The target was TusB, a sulfurtransferase complex subunit from a Candidatus Manganitrophaceae bacterium, and the binder was a 91-residue miniprotein. The structures and binding effects described here were computed, not measured, so even the plausible ones are only predictions.

Target sequence: MNKKKTLHILKNKKDQTPLDFIKQIEGAQKIAIILIQNAVLMDLSVLKTQPLVLAEDPCVNIKTSHQKISYEEMLAMIFEYDAVVSW

Starting binder: SKEEKARKAAALIALKLIKLLSNDFSEAPHGYPEILLIKKGEVEPIFVRVSKEMAEEIKREMEEFKKDFDIDLEYDEKNGILRIIVRAKEN

Modelled complex:
């Protein structure tokens, strides 16, 4: 049984649109979220999906409880996922 | 496989574009993703929302990949969307 997996990459903490979109679909699809750049500061508590944070991003030194990934892991996810959306 | 290599190149290109494009949003995409990569069969288009000037820069950066892959680039100037398709070379 193949479930489609969608990867969302968020880059701008001021952009609410991806959160609104993901909230509507996270019950129906397998969703992964990677936060990069200043989006690592975003509050995603409205979502059920827990995000990943790019460890090499300079903003990462700010306290975060989210799981960290490397650039290599991010590239592997872009390769593996059925759809990749970068906001 | 040749197809797997092309898919890996598309993922690398997508990552490169994600890092290249500013998230400042001063040119404000508004409810649209910047980059969309959809895996469907042998074709994995990358759609990038960019200015004409940036699309030209991206076209120049894609030259390094043309040695190993067939790269189709098409810019829709009216909508500001660059479509990139990465294929394995046929022969």
């Amino acid at each position: 049984m193949n479930k489609k997996k969608t990867l969302h990459i968020l880059k701008n903490k001021k952009d609410q649109t991806p959160l609104d979109f993901i909230k509507q679909i996270e019950g129906a699809q397998k969703i992964a979220i990677i936060l990069i750049q200043n989006a690592v500061l975003m509050d995603l508590s409205v979502l059920k999906t827990q995000p990943l944070v790019l460890a090499e991003d300079p903003c990462v030194n700010i306290k975060t409880s989210h799981q960290k990934i490397s650039y290599e892991e991010m590239l592997a996810m872009i390769f593996e996922y059925d759809a990749v959306v970068s906001w | 496989s040749k197809e797997e290599k092309a898919r890996k190149a598309a993922a690398l290109i997508a990552l490169k574009l994600i890092k290249l494009l500013s998230n400042d949003f001063s040119e404000a995409p508004h409810g649209y993703p910047e980059i969309l990569l959809i895996k469907k069969g042998e074709v994995e288009p990358i759609f990038v929302r960019v200015s004409k000037e940036m699309a030209e820069e991206i076209k120049r950066e894609m030259e390094e990949f043309k040695k190993d892959f067939d790269i189709d680039l098409e810019y829709d100037e009216k909508n500001g969307i660059l479509r990139i398709i990465v294929r394995a070379k046929e022969n």

The site combined a largely hydrophobic helical face (target Y71 to F79), a strand edge (target V84 to S86) and polar loops around target K11 and Q37. The binder laid its first helix against that face and paired its first strand with the edge. Every edit below was made in the binder and compared with the parent, the best design up to that point.

## Candidate 1: I18L and N23A

Provided I18L and N23A were both present, the binder's hold was predicted to loosen. Binder I18 had rested against target I9 and S86, while N23 only grazed target Q37. The candidate could not be placed reliably and was dropped. Leucine's different branching may have fitted less well, but neither edit was tested alone.

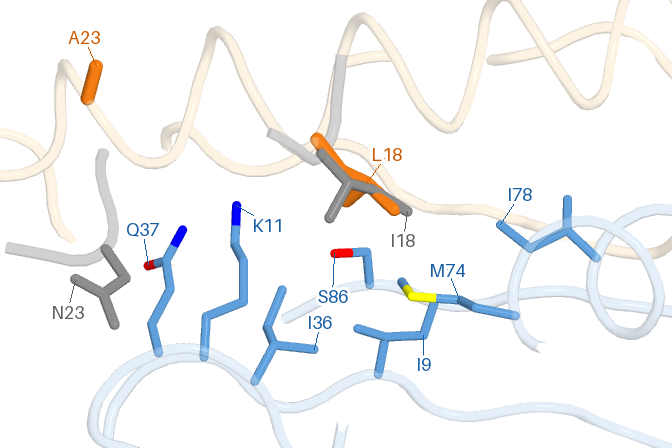
I18L and N23A overlaid on the parent's pose near target I9, Q37 and S86, with old side chains gray, new ones orange and target residues blue. Here and below, any dashes link polar atoms that lie close in one sampled model; the text follows the consensus of the predictions, so the two can differ.

## Candidate 2: S22A and L36V

Swapping in S22A and L36V gave a much stronger predicted binder, which became the parent. Loop residue S22 had no steady contact, whereas alanine settled against target Q37. Strand position 36 only brushed target V84 and V85 either way, and binder I18 shifted from target I9 to M74. Losing a hydroxyl may have allowed a closer fit, though the credit belonged to the pair.

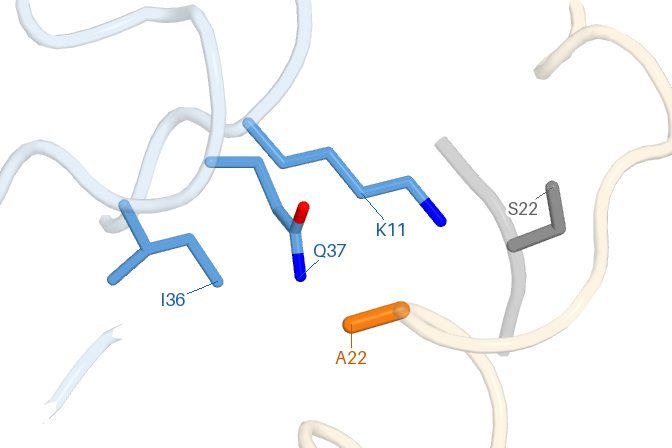
S22A beside target K11, I36 and Q37.

## Candidate 3: L37N

Variant L37N behaved as a severely compromised binder in the prediction and was discarded. In the first strand, L37 had met target V84 through both its side chain and backbone hydrogen bonding. Asparagine left no dependable binding mode, probably because a polar amide suited this hydrophobic spot poorly.

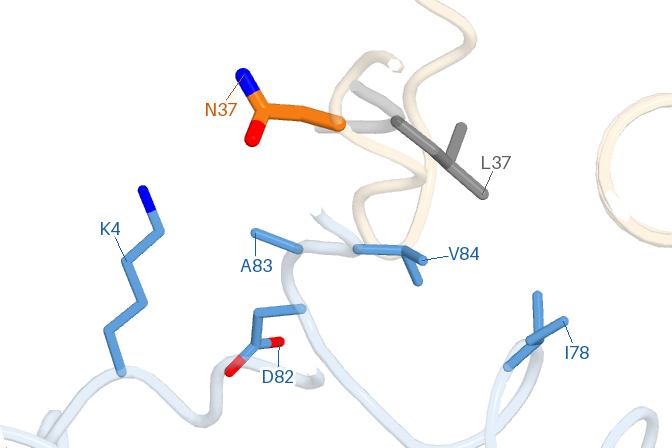
L37N near target I78, A83 and V84.

## Candidate 4: E34M and K39D

Together, E34M and K39D sharply weakened predicted affinity and were not kept. Strand residue E34 had formed a salt bridge with target K11, and loop residue K39 had hydrogen-bonded to the backbone of target I78, F79 and Y81. No reliable complex emerged. Methionine could not supply the salt bridge, and aspartate would likely be repelled by backbone carbonyls and target D82, so either edit could have been responsible.

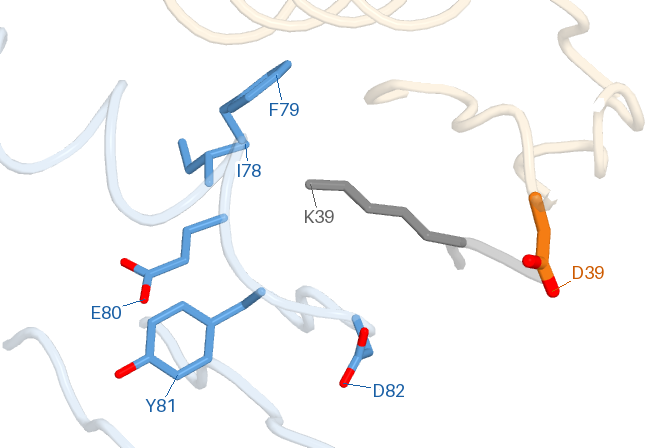
K39D overlaid on the parent's pose near target I78, F79, Y81 and D82.

## Candidate 5: E44P and D72E

Here E44P and D72E greatly lowered predicted binding, so the parent stayed. Neither loop residue E44 nor D72, in the third strand, had steady target contact, yet the candidate's placement became uncertain. The contacts did not explain this, although proline may have strained the binder's own fold.

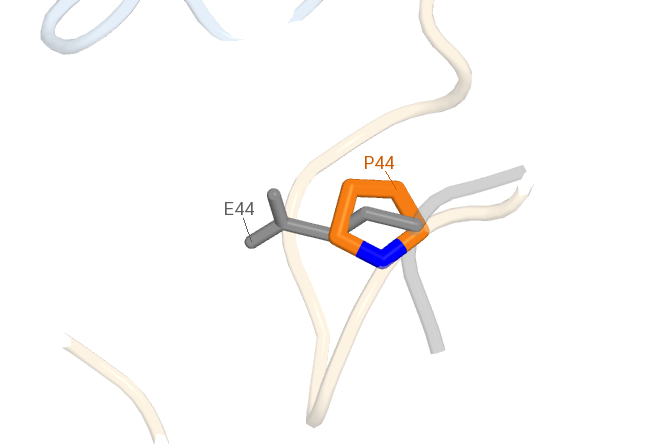
E44P overlaid on the parent's pose, with no target residue close enough to draw.

## Candidate 6: A9G and E34Q

With A9G and E34Q, predicted binding improved, and both were carried forward. Helix position 9 stayed clear of the target. Glutamine at 34 replaced the salt bridge to target K11 with a hydrogen bond, kept the backbone pairing with S86 and lost contact with W87. Binder I18 regained target I9 and left S86. A neutral partner appeared sufficient for K11, but the gain could not be assigned to either edit.

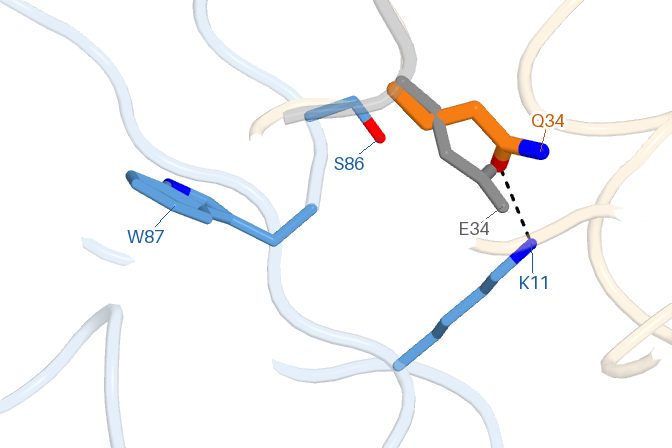
E34Q beside target K11, S86 and W87.

## Candidate 7: Y32K

With Y32K present, the binder's hold was expected to stay about the same, and the parent was retained. Tyrosine and lysine both only skimmed target W87, suggesting that the ring at this loop position contributed little.

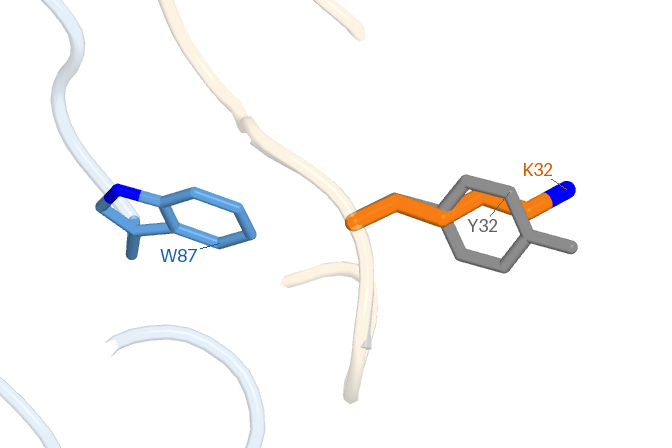
Y32K near target W87.

## Candidate 8: K8F and A11Y

Swapping in K8F and A11Y produced a far weaker predicted binder, which was set aside. In the first helix, K8 had lain beside target F79, and A11 had nestled against I78 and F79. The candidate found no convincing placement. Tyrosine probably overfilled the space that alanine occupied, although the phenylalanine could have contributed.

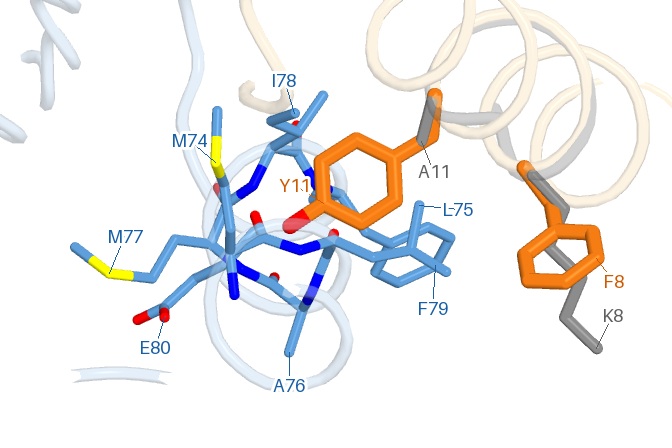
K8F and A11Y overlaid on the parent's pose near target L75, I78 and F79.

## Candidate 9: L37W

Variant L37W was modelled as an improved binder and became the parent. Tryptophan preserved leucine's side-chain contact and backbone pairing with target V84, and also reached target I78. The larger ring plausibly buried more hydrophobic surface between the target's strand and helix, which also fitted the poor result with asparagine.

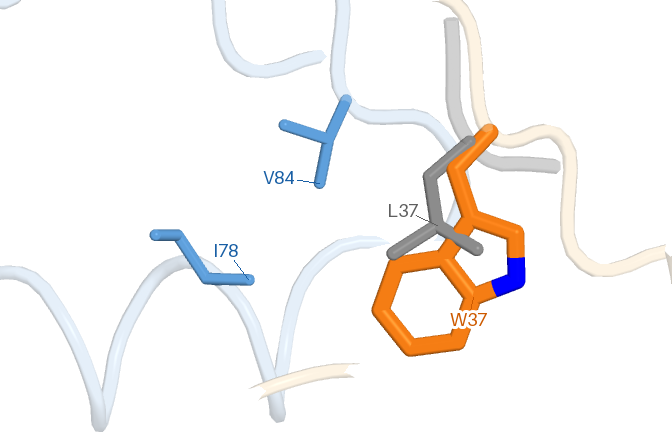
L37W against target I78 and V84.

## Candidate 10: W37I

W37I weakened predicted affinity, so tryptophan stayed. Isoleucine kept the interactions with target V84 but did not reach I78, and binder K39 lost its side-chain packing against target Y81. Hydrophobic character alone seemed less useful here than hydrophobic character with reach.

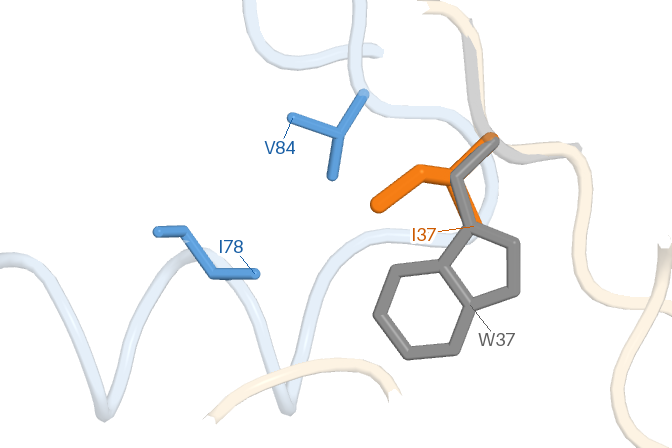
W37I beside target I78 and V84.

## Candidate 11: A22I

Here A22I kept predicted binding roughly steady and was not adopted. Isoleucine retained the contact with target Q37 and added a backbone hydrogen bond to it, while binder L15 and I18 lost contact with target M74. The gain and losses may have offset one another.

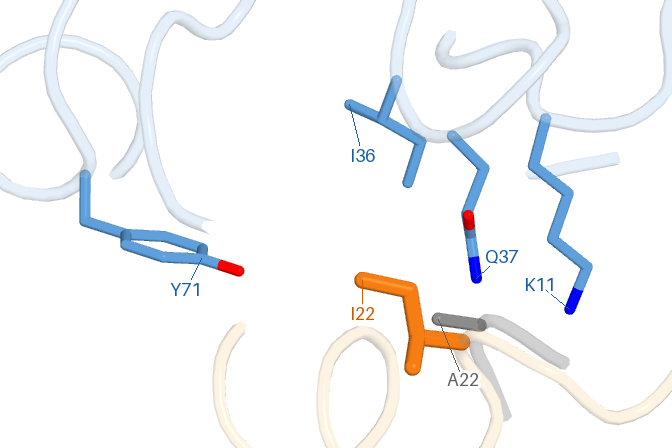
A22I near target K11, I36, Q37 and Y71.

## Candidate 12: R7K

With R7K, predicted binding held about steady, leaving the parent in place. In the first helix, arginine had leaned on target F79 and hydrogen-bonded to the backbone of F79 and E80. Lysine kept only the nonpolar contact, so those bonds appeared dispensable.

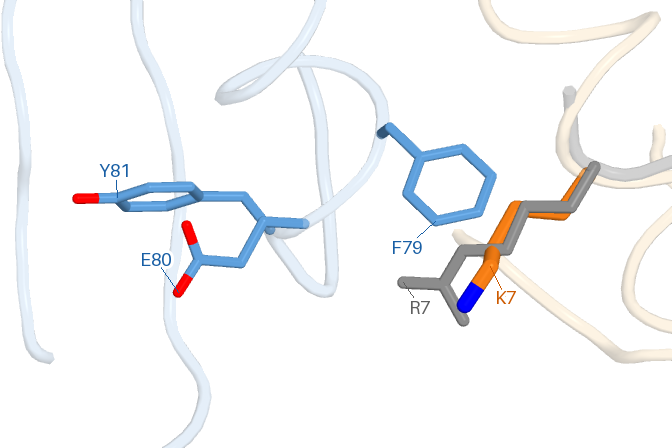
R7K beside target F79, E80 and Y81.

## Candidate 13: K8E and L15F

With K8E and L15F both present, the predicted hold barely changed, and neither was kept. Position 8 only grazed target F79 with either charge. At helix position 15, phenylalanine covered the same target residues as leucine: Y71, M74, L75 and I78. That patch seemed to accept either hydrophobic shape.

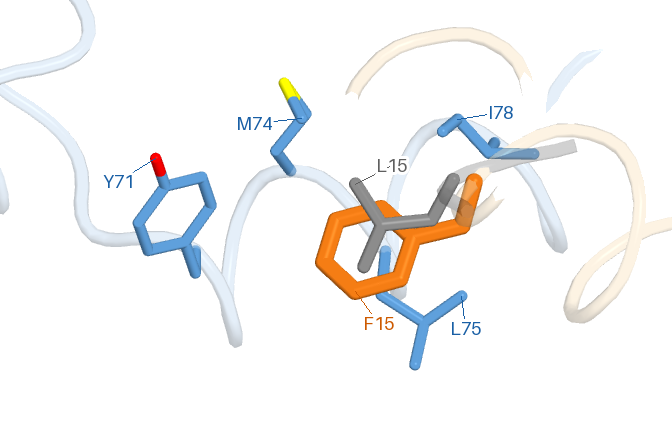
L15F against target Y71, M74, L75 and I78.

## Candidate 14: Q34W

Swapping in Q34W left a much weaker predicted binder, and glutamine stayed. Tryptophan kept the backbone pairing with target S86 and touched W87, but gave up the hydrogen bond to K11. Binder L21 also lost its backbone bond to target K11, R7 its bond to target E80, and P33 its contact with target V85. The ring probably deprived K11 of a polar partner and shifted the surrounding interface.

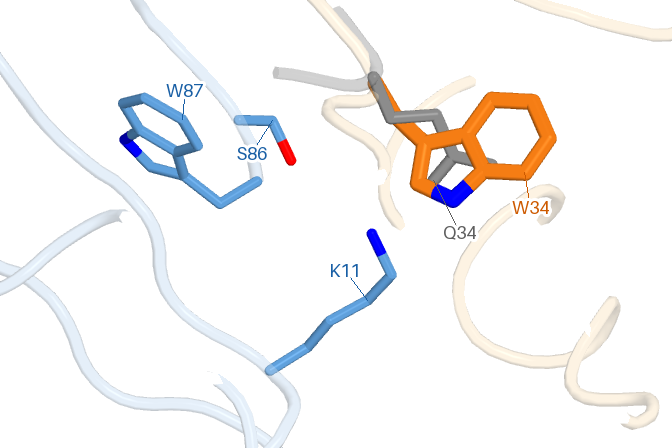
Q34W beside target K11, S86 and W87.

## Candidate 15: P33E and Q34E

The variant with P33E and Q34E behaved as a badly compromised binder in the prediction and was dropped. P33, just before the first strand, had sat against target V85 and W87, while Q34 bonded to target K11. No trustworthy complex was obtained. Earlier parents had tolerated glutamate at 34, so suspicion fell on replacing the rigid, nonpolar proline with a charge, though that edit was not isolated.

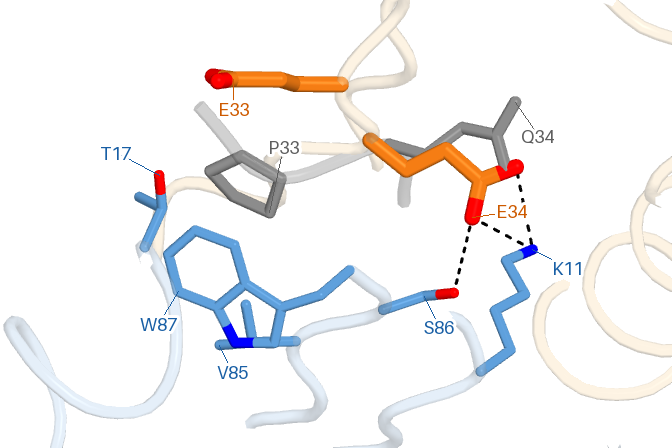
P33E and Q34E near target K11, V85, S86 and W87.

## Candidate 16: K19I and Y32H

K19I and Y32H left predicted affinity essentially as it was and were not carried forward. Isoleucine at helix position 19 met target Y71 as lysine had, suggesting that nonpolar contact mattered more there than charge. Histidine, like tyrosine, only skimmed target W87. Binder I18 regained target S86 without evident benefit.

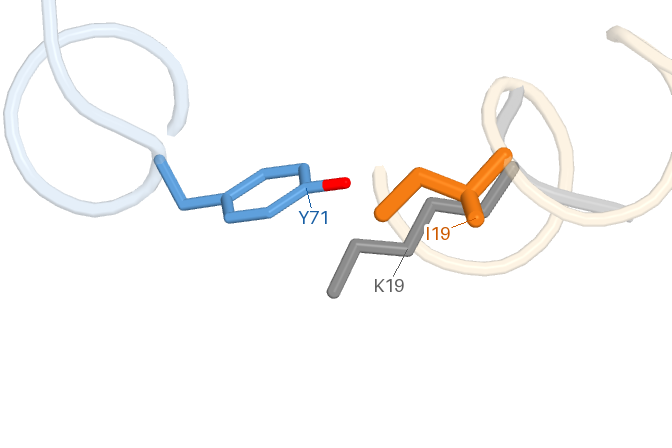
K19I against target Y71.

## Candidate 17: L15P and A22E

Here L15P and A22E lowered predicted binding steeply, so the parent stood. Proline kept contact with target L75 and I78 but lost M74, and met Y71 only through a backbone hydrogen bond. Glutamate still touched target Q37. Binder L12, I18 and K19 lost their contacts with target L75, M74 and Y71, respectively. Proline likely distorted the helix, although a cost from glutamate could not be excluded.

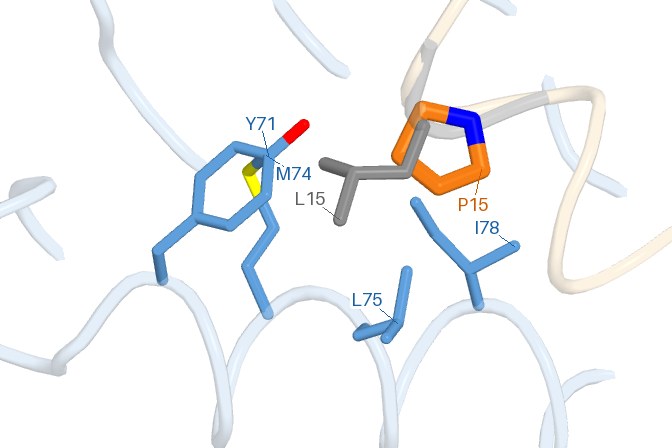
L15P beside target Y71, M74, L75 and I78.

## Candidate 18: F25L

With F25L, predicted binding remained much the same, and phenylalanine was retained. This loop residue had spanned target K11, N12 and Q37, whereas leucine reached only K11. Binder L21 also lost its backbone bond to target K11. The contacts did not explain why these losses cost so little.

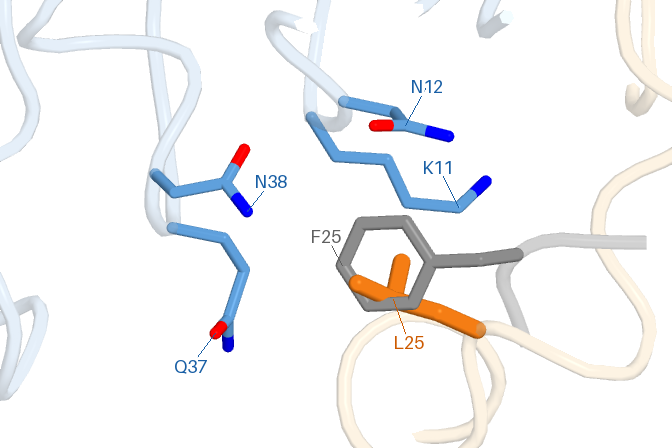
F25L near target K11, N12, Q37 and N38.

## The resulting design

The best design was candidate 9, carrying A9G, S22A, E34Q, L36V and L37W. It was predicted to bind far better than the start, with a confidently modelled interface.

Final binder: SKEEKARKGAALIALKLIKLLANDFSEAPHGYPQIVWIKKGEVEPIFVRVSKEMAEEIKREMEEFKKDFDIDLEYDEKNGILRIIVRAKEN

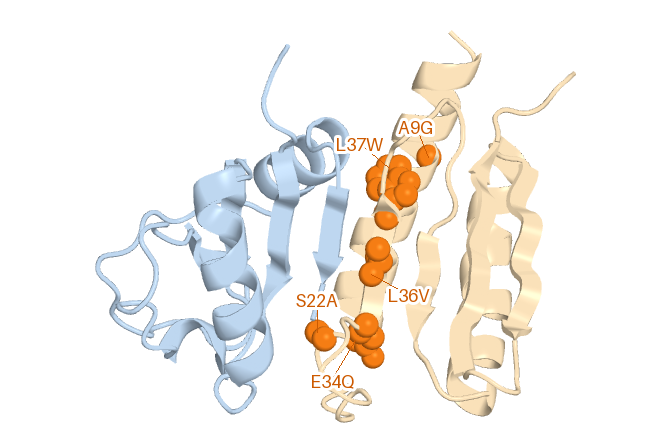
The final complex, with the target pale blue, the binder pale orange and side chains that differ from the start as orange spheres.

## What the target wanted

The predictions favored a binder strand paired with target V84 and S86, alongside an intact helix covering target Y71 to F79. On the strand, they favored a large hydrophobic residue at binder 37, with tryptophan reaching target I78, and a polar partner for target K11 at binder 34. On the helix, leucine or phenylalanine suited position 15, and alanine or isoleucine suited loop position 22 just beyond it. Binder A11, I18, P33 and K39 looked worth preserving, though that evidence came only from paired edits. Positions 7, 19, 25 and 32 tolerated the replacements tried.

The clearest things to avoid were asparagine at 37 and tryptophan at 34. Less certainly, the predictions disfavored bulk at 11, proline at 15 or 44, and acidic residues at 33 or 39.